Q: The target is a plasmid stabilization system protein from Hyphomicrobiales.

Target sequence: MAVIFAPAAAQDVEEISDYIHAENPAAGRRFIAALRERCSRIADVPHGGVPRPTLWPGLRSFAFHRYVIFYTTDGDEVRVERVLHGARDTQWLLNSTPPCLVGLEHS

Starting minibinder: QNLSALQQIAIEHIAYEYGQNPKNRDLARFALKHPKKVLRLYDKVFDLDIAGAYEGEDLDEALEAALAELVRENQ

The predicted pose of the binder on its target:
Amino acid sequence: MAVIFAPAAAQDVEEISDYIHAENPAAGRRFIAALRERCSRIADVPHGGVPRPTLWPGLRSFAFHRYVIFYTTDGDEVRVERVLHGARDTQWLLNSTPPCLVGLEHS
Amino acid sequence: QNLSALQQIAIEHIAYEYGQNPKNRDLARFALKHPKKVLRLYDKVFDLDIAGAYEGEDLDEALEAALAELVRENQ
Repeated sequence: MAVIFAPAAAQDVEEISDYIHAENPAAGRRFIAALRERCSRIADVPHGGVPRPTLWPGLRSFAFHRYVIFYTTDGDEVRVERVLHGARDTQWLLNSTPPCLVGLEHS
Repeated sequence: QNLSALQQIAIEHIAYEYGQNPKNRDLARFALKHPKKVLRLYDKVFDLDIAGAYEGEDLDEALEAALAELVRENQ
């Protein structure tokens, strides 16, 4: 088990992939292949991403095309938390808790 | 400049990647100085890539060339 996607990250990828495929199916296939390859490289060097502790303890990021991949790792697996458009998508960063973690925390 | 935290993170990644090669130090510096222009350029280039404009080309090289042109246009 090298890489898993949190529900919010899976939704991020689905939305991006659907947009690209609607415009150009071949570009959509290239996007998915490139994303899979980047995630494999993250899994090979899980502490290689940039730490983002002011956003979330243990959070790291990597660039991928015009997106930023946010992830965490416990040394055994990489969990992709979000895949966000670097120029346009600000909604996650307006909240102090990633949507995929809201249901797991006590008030 | 009124950057969101995500825009700031994206620009930091862009500047770091270009700053790793001394020949691209001016590109990295420009990205930090004009972040919104660079982010708009990235959005435009990747939209063109989706449309097929860079089929058969090295996208990293095309993006670098577009950024170098943007830098020249703003000197």

A: Every structure and binding outcome here comes from computation rather than experiment.

Q: What does D49->M do in the binder's third helix?

A: The mutant ranks lower. D49 only grazes target R30, and with methionine no reliable complex is predicted. Losing a negative charge near that arginine may matter.

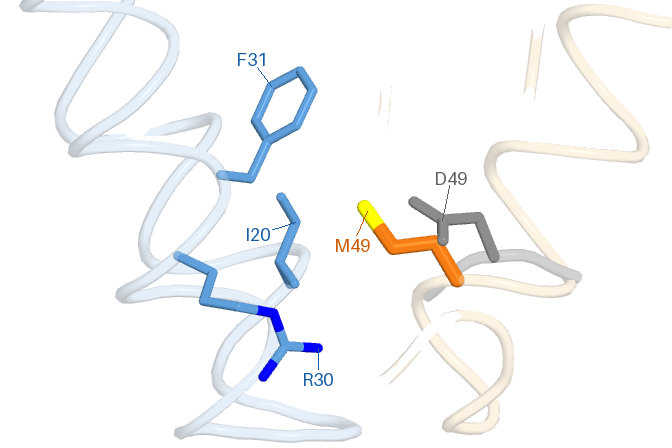
D49->M near target I20, R30 and F31, with the old side chain gray, the new one orange and target residues blue. Here and below, any dashes link polar atoms that lie close in one sampled model; the description keeps to bonds found in a majority of the models.

Q: And Y42->F, in the same helix?

A: Predicted affinity falls. Y42 has no consistent contact with the target, yet removing its hydroxyl leaves the binder's placement uncertain. The contacts do not explain this.

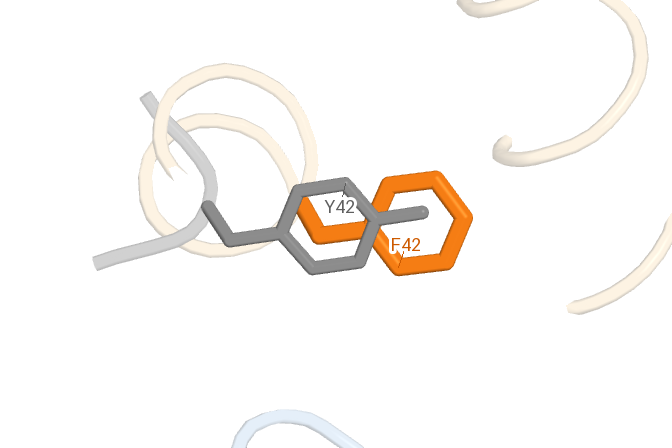
Y42->F, with no target residue close enough to draw.

Q: How does I9->W fare in the first helix?

A: It ranks far lower. I9 rests against target R52, V68 and F70, while the tryptophan mutant has no dependable binding mode. The large ring is probably too bulky for that space.

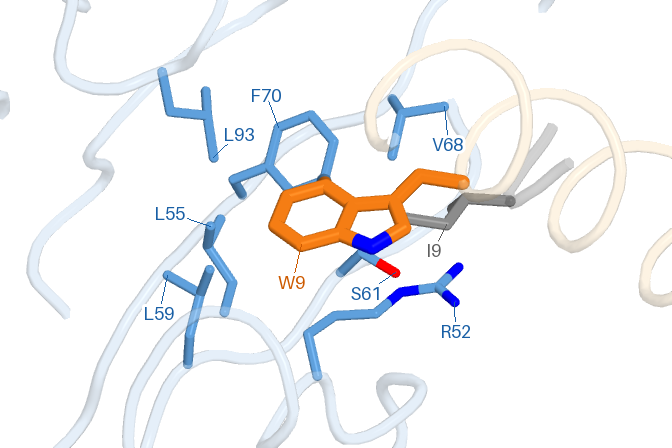
I9->W beside target residues including R52, V68 and F70.

Q: What about D43->T, in the third helix?

A: This is predicted to be strongly deleterious. D43 forms salt bridges with target R66 and R88 and hydrogen bonds with H85 and, through the backbone, R66. With threonine the model cannot settle on a complex, plausibly because a neutral side chain cannot pair with these positive charges.

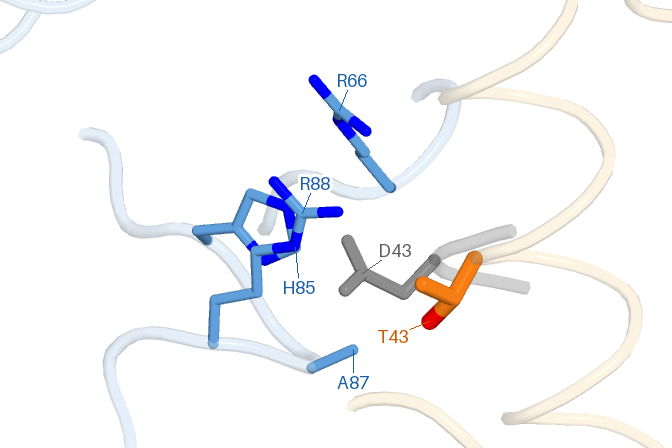
D43->T with target R66, H85, A87 and R88.

Q: What happens with Q7->I, in the first helix?

A: Predicted affinity drops. Q7 lies against target A87 and hydrogen bonds to its backbone. Isoleucine's side chain cannot make that bond, which may be why its placement is unresolved.

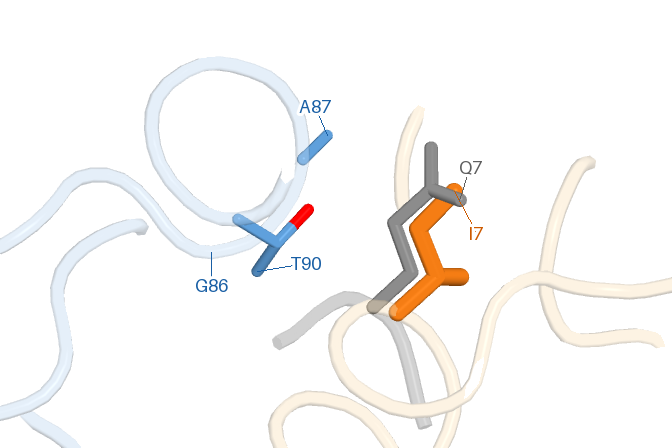
Q7->I near target G86, A87 and T90.

Q: And Q7->G?

A: It ranks below the working design, again without a reliable complex. Glycine has no side chain to reach target A87, so both mutants suggest that glutamine's polar tip is useful.

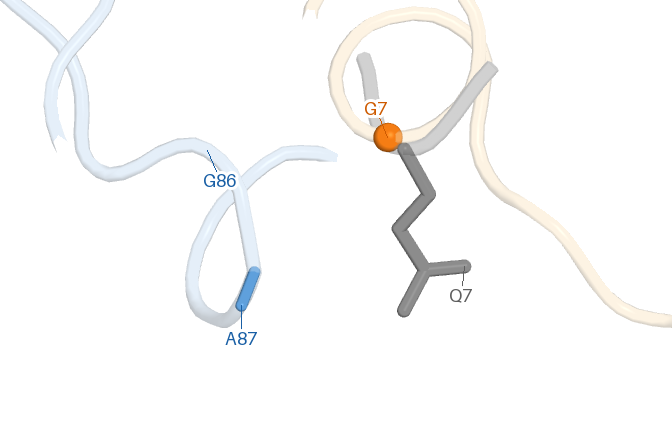
Q7->G beside target G86 and A87.

Q: How does D47->E do in the third helix?

A: Predicted affinity falls sharply. D47 forms a salt bridge with target R66, and the glutamate mutant cannot be placed with confidence. Since the charge is unchanged, the extra carbon may put the acid in an unsuitable position.

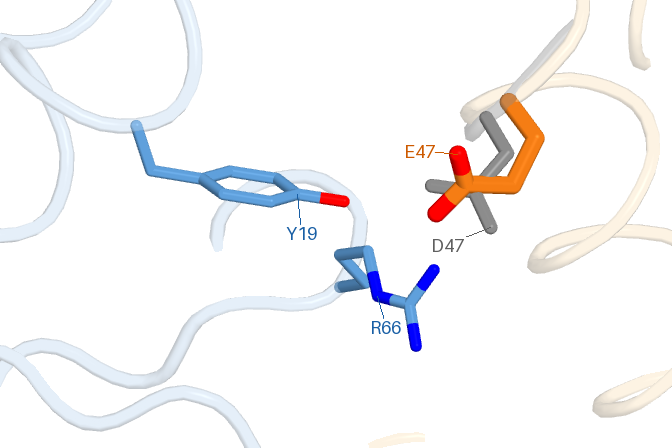
D47->E with target Y19 and R66.

Q: What does E12->Y do in the first helix?

A: The mutant ranks much lower. E12 pairs with target R52 in a salt bridge, whereas tyrosine yields no trustworthy arrangement. An uncharged ring seems a poor substitute for an acid facing arginine.

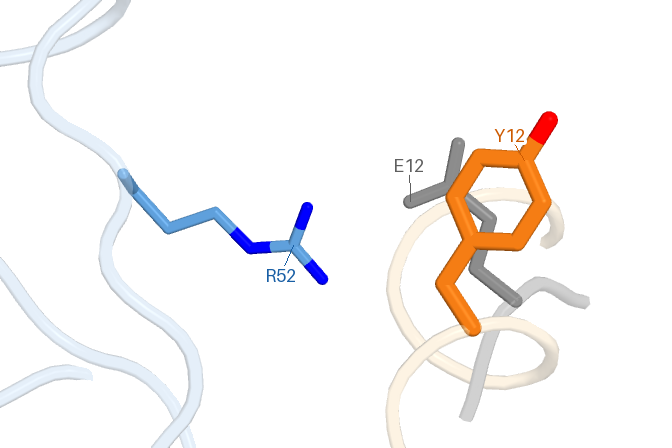
E12->Y beside target R52.

Q: And F46->T, in the third helix?

A: It is predicted to be neutral and is not kept. F46 sits against target H65 and R66. Threonine retains only R66, but binder L59 now meets H65, perhaps compensating for the missing ring.

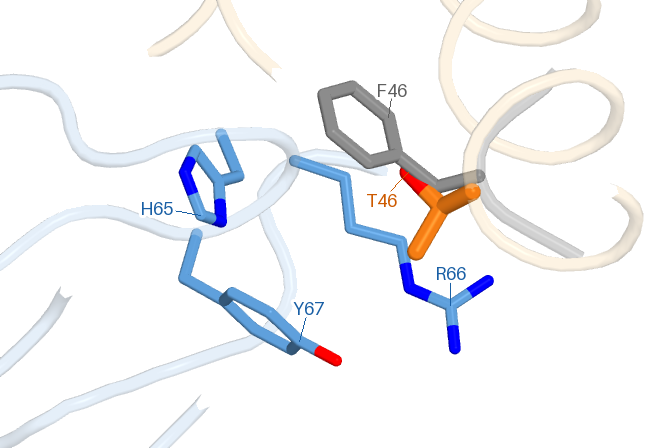
F46->T with target H65, R66 and Y67.

Q: What about A10->V, in the first helix?

A: The change is predicted to be deleterious. A10 fits against target G86, and valine gives no convincing complex. Its branched side chain may crowd the target's backbone.

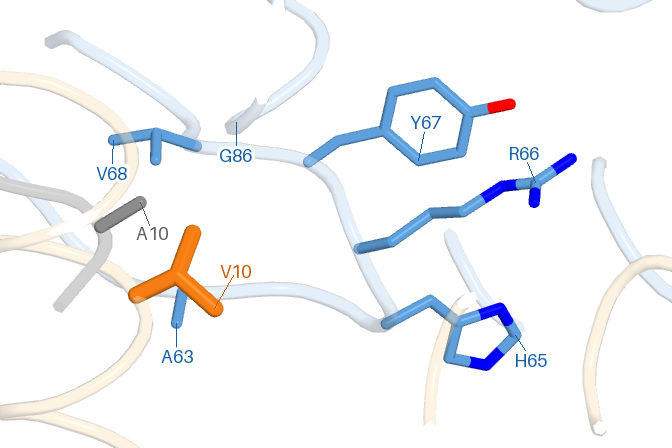
A10->V among target residues including A63, V68 and G86.

Q: How does Q7->R compare with the working design?

A: It ranks far lower, and its placement is uncertain. Arginine can donate hydrogen bonds, but its length and charge may prevent it from reproducing glutamine's contact with target A87.

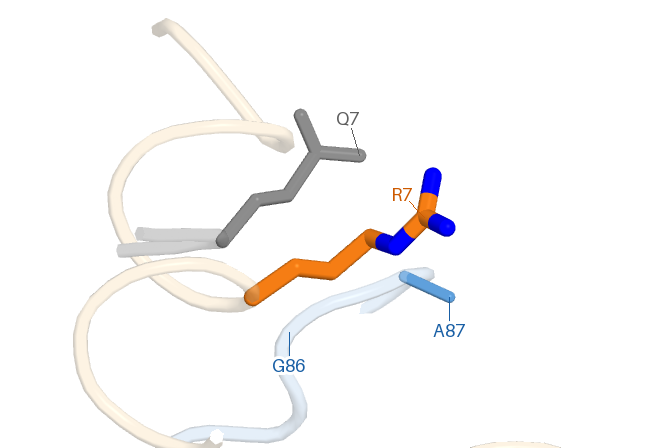
Q7->R near target G86 and A87.

Q: What happens with L39->K, in the third helix?

A: Predicted affinity drops steeply. L39 only brushes target G86 and A87, so lost contacts hardly explain why no reliable complex emerges. Lysine might be repelled by nearby target R66 and R88, or disturb the binder's own packing.

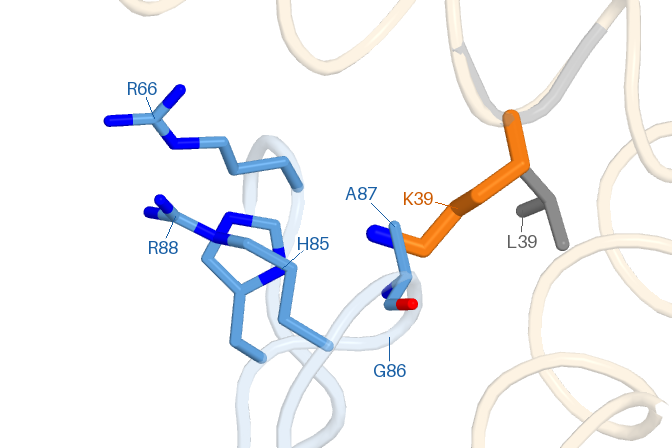
L39->K laid onto the earlier design's pose, with target R66, H85, G86, A87 and R88.

Q: And D49->L?

A: This is predicted to be very deleterious, with no settled binding mode. Like methionine, leucine replaces an acid near target R30 with a hydrophobic group. Charge may count here even though the original contact is faint.

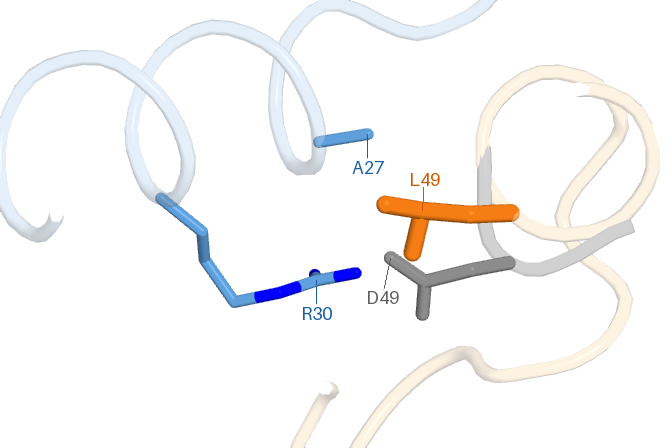
D49->L beside target A27 and R30.

Q: What does H13->D do in the first helix?

A: Predicted affinity rises greatly, and this mutant becomes the working design. H13 lies against target V50, S61, F62 and A63 and hydrogen bonds to R52 and S61. Aspartate gives up V50 but keeps the contacts with S61 through A63, forms a salt bridge with R52 and adds a hydrogen bond to the F62 backbone. A short acid appears well suited to this arginine and the neighboring strand.

Elsewhere, binder Y16 now meets target V50 and binder Y42 meets target H65, while binder D43 loses its salt bridge with target R88.

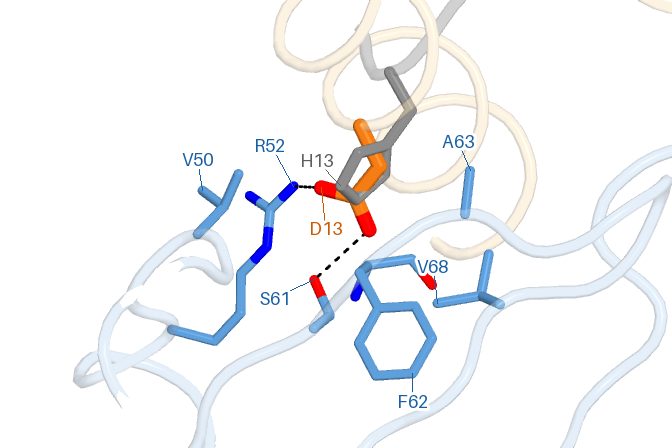
H13->D with target V50, R52, S61, F62, A63 and V68.

Q: With D13 in place, how does D43->G fare?

A: It ranks lower. The salt bridge and backbone hydrogen bond with target R66 give way to a glancing contact. Binder I9 also loses target V68, and binder Y42 loses target H65. As with threonine, removing the acid seems to cost an anchor.

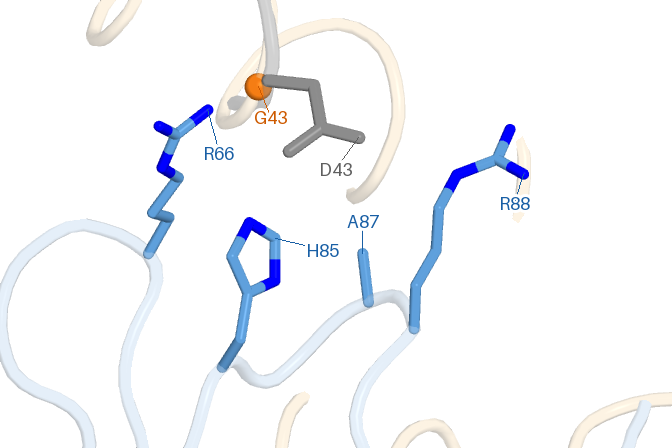
D43->G near target R66, H85, A87 and R88.

Q: And F46->Y?

A: Predicted affinity is about the same, so F46 stays. Both rings lie against target H65 and R66, and the hydroxyl brings no evident benefit. Together with the threonine result, this suggests a tolerant position.

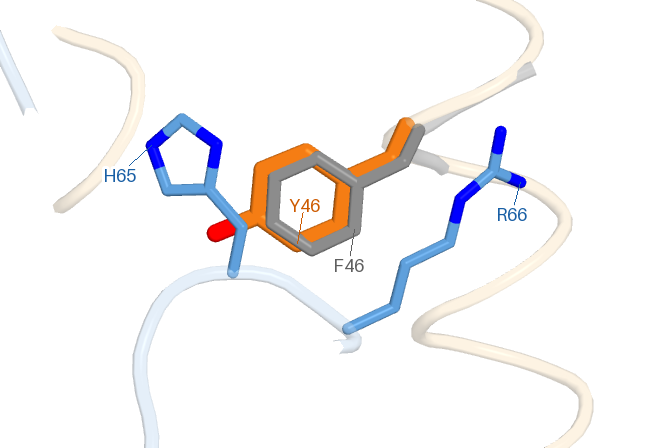
F46->Y beside target H65 and R66.

Q: What about A10->G?

A: It is predicted to be beneficial and joins D13 in the working design. By this point A10 only skims target V68 and G86, and glycine retains just the faint V68 contact. Binder S4 gains a hydrogen bond to the target's G86 backbone, while binder I9 loses V68. Glycine usually destabilizes helices, but here it may let the helix settle against the target's loop, which fits valine's lower rank.

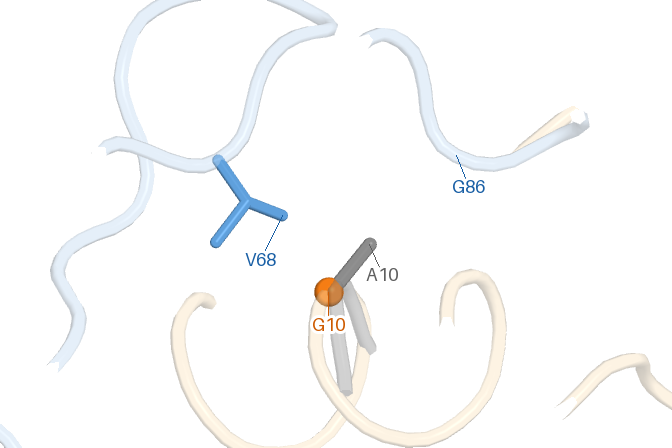
A10->G with target V68 and G86.

Q: How does D13->I do?

A: The mutant ranks far lower and has no dependable placement. Isoleucine can form neither aspartate's salt bridge with target R52 nor its hydrogen bond to S61. Hydrophobic packing alone is apparently insufficient here.

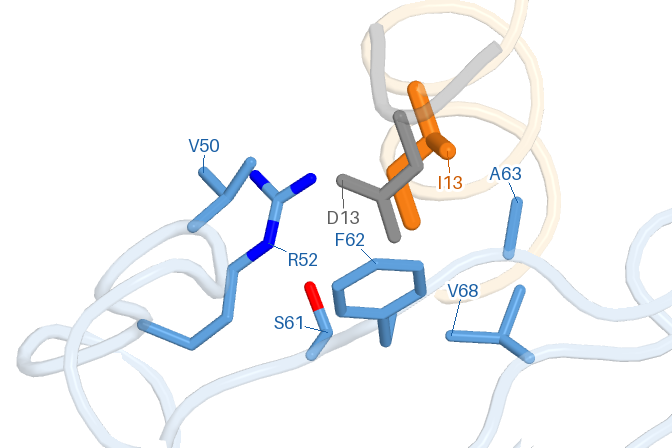
D13->I among target V50, R52, S61, F62, A63 and V68.

Q: And E12->R?

A: Predicted affinity falls a long way. The salt bridge with target R52 is replaced by a marginal contact between arginines, which probably repel each other. Like tyrosine, this points to a need for negative charge.

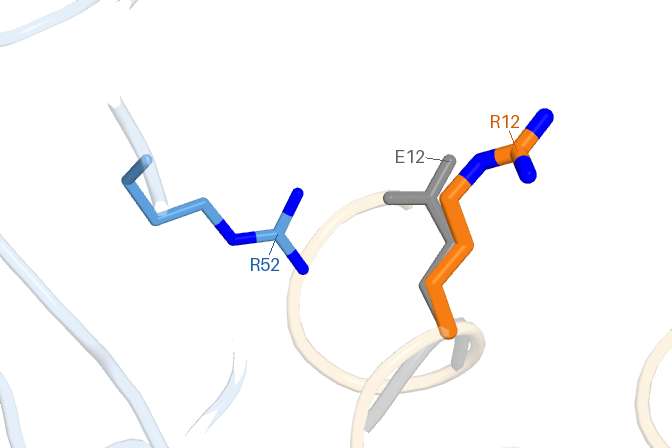
E12->R beside target R52.

Q: Which design ranks highest overall?

A: The one carrying H13->D and A10->G. It ranks far higher than the start, and its interface is predicted with confidence.

Final sequence: QNLSALQQIGIEDIAYEYGQNPKNRDLARFALKHPKKVLRLYDKVFDLDIAGAYEGEDLDEALEAALAELVRENQ

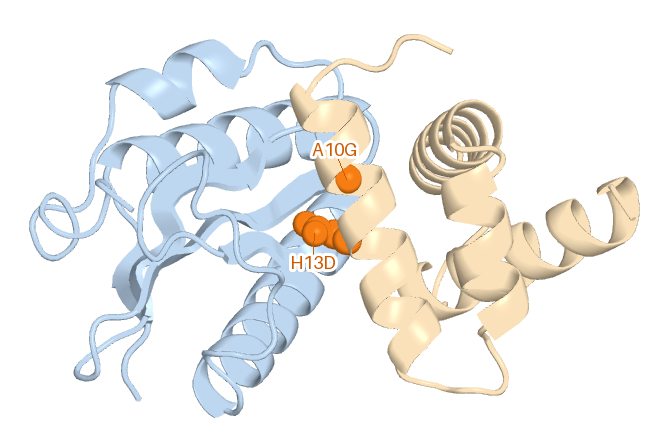
The final complex, with the target pale blue, the binder pale orange and side chains that differ from the start as orange spheres.

Q: What does this target want from a binder?

A: The predictions favor acids placed against its arginines. Binder E12 and D13 both pair with target R52, and D13 also hydrogen bonds to S61. Binder D43 engages target R66 and H85, and binder D49 forms a salt bridge with target R30 in the final model. Binder E17 pairs with target R38, though no mutant tests it. Aspartate is preferred to glutamate at binder position 47, although its starting salt bridge is absent from the final model.

Fit also matters along the binder's first helix. L6 and I9 supply hydrophobic packing around target F70, glycine is favored at position 10, and S4 and Q7 meet target G86. Glutamine outranks every replacement tried at position 7, even though its hydrogen bond to target A87 does not persist. In the third helix, binder Y42 ends up against target H65 and R66, while position 46 tolerates threonine or tyrosine.

The predictions argue against removing the acids at binder positions 12, 13, 43 and 49, adding bulk at 9 or 10, introducing positive charge at 7, 12 or 39, and dropping the hydroxyl of Y42.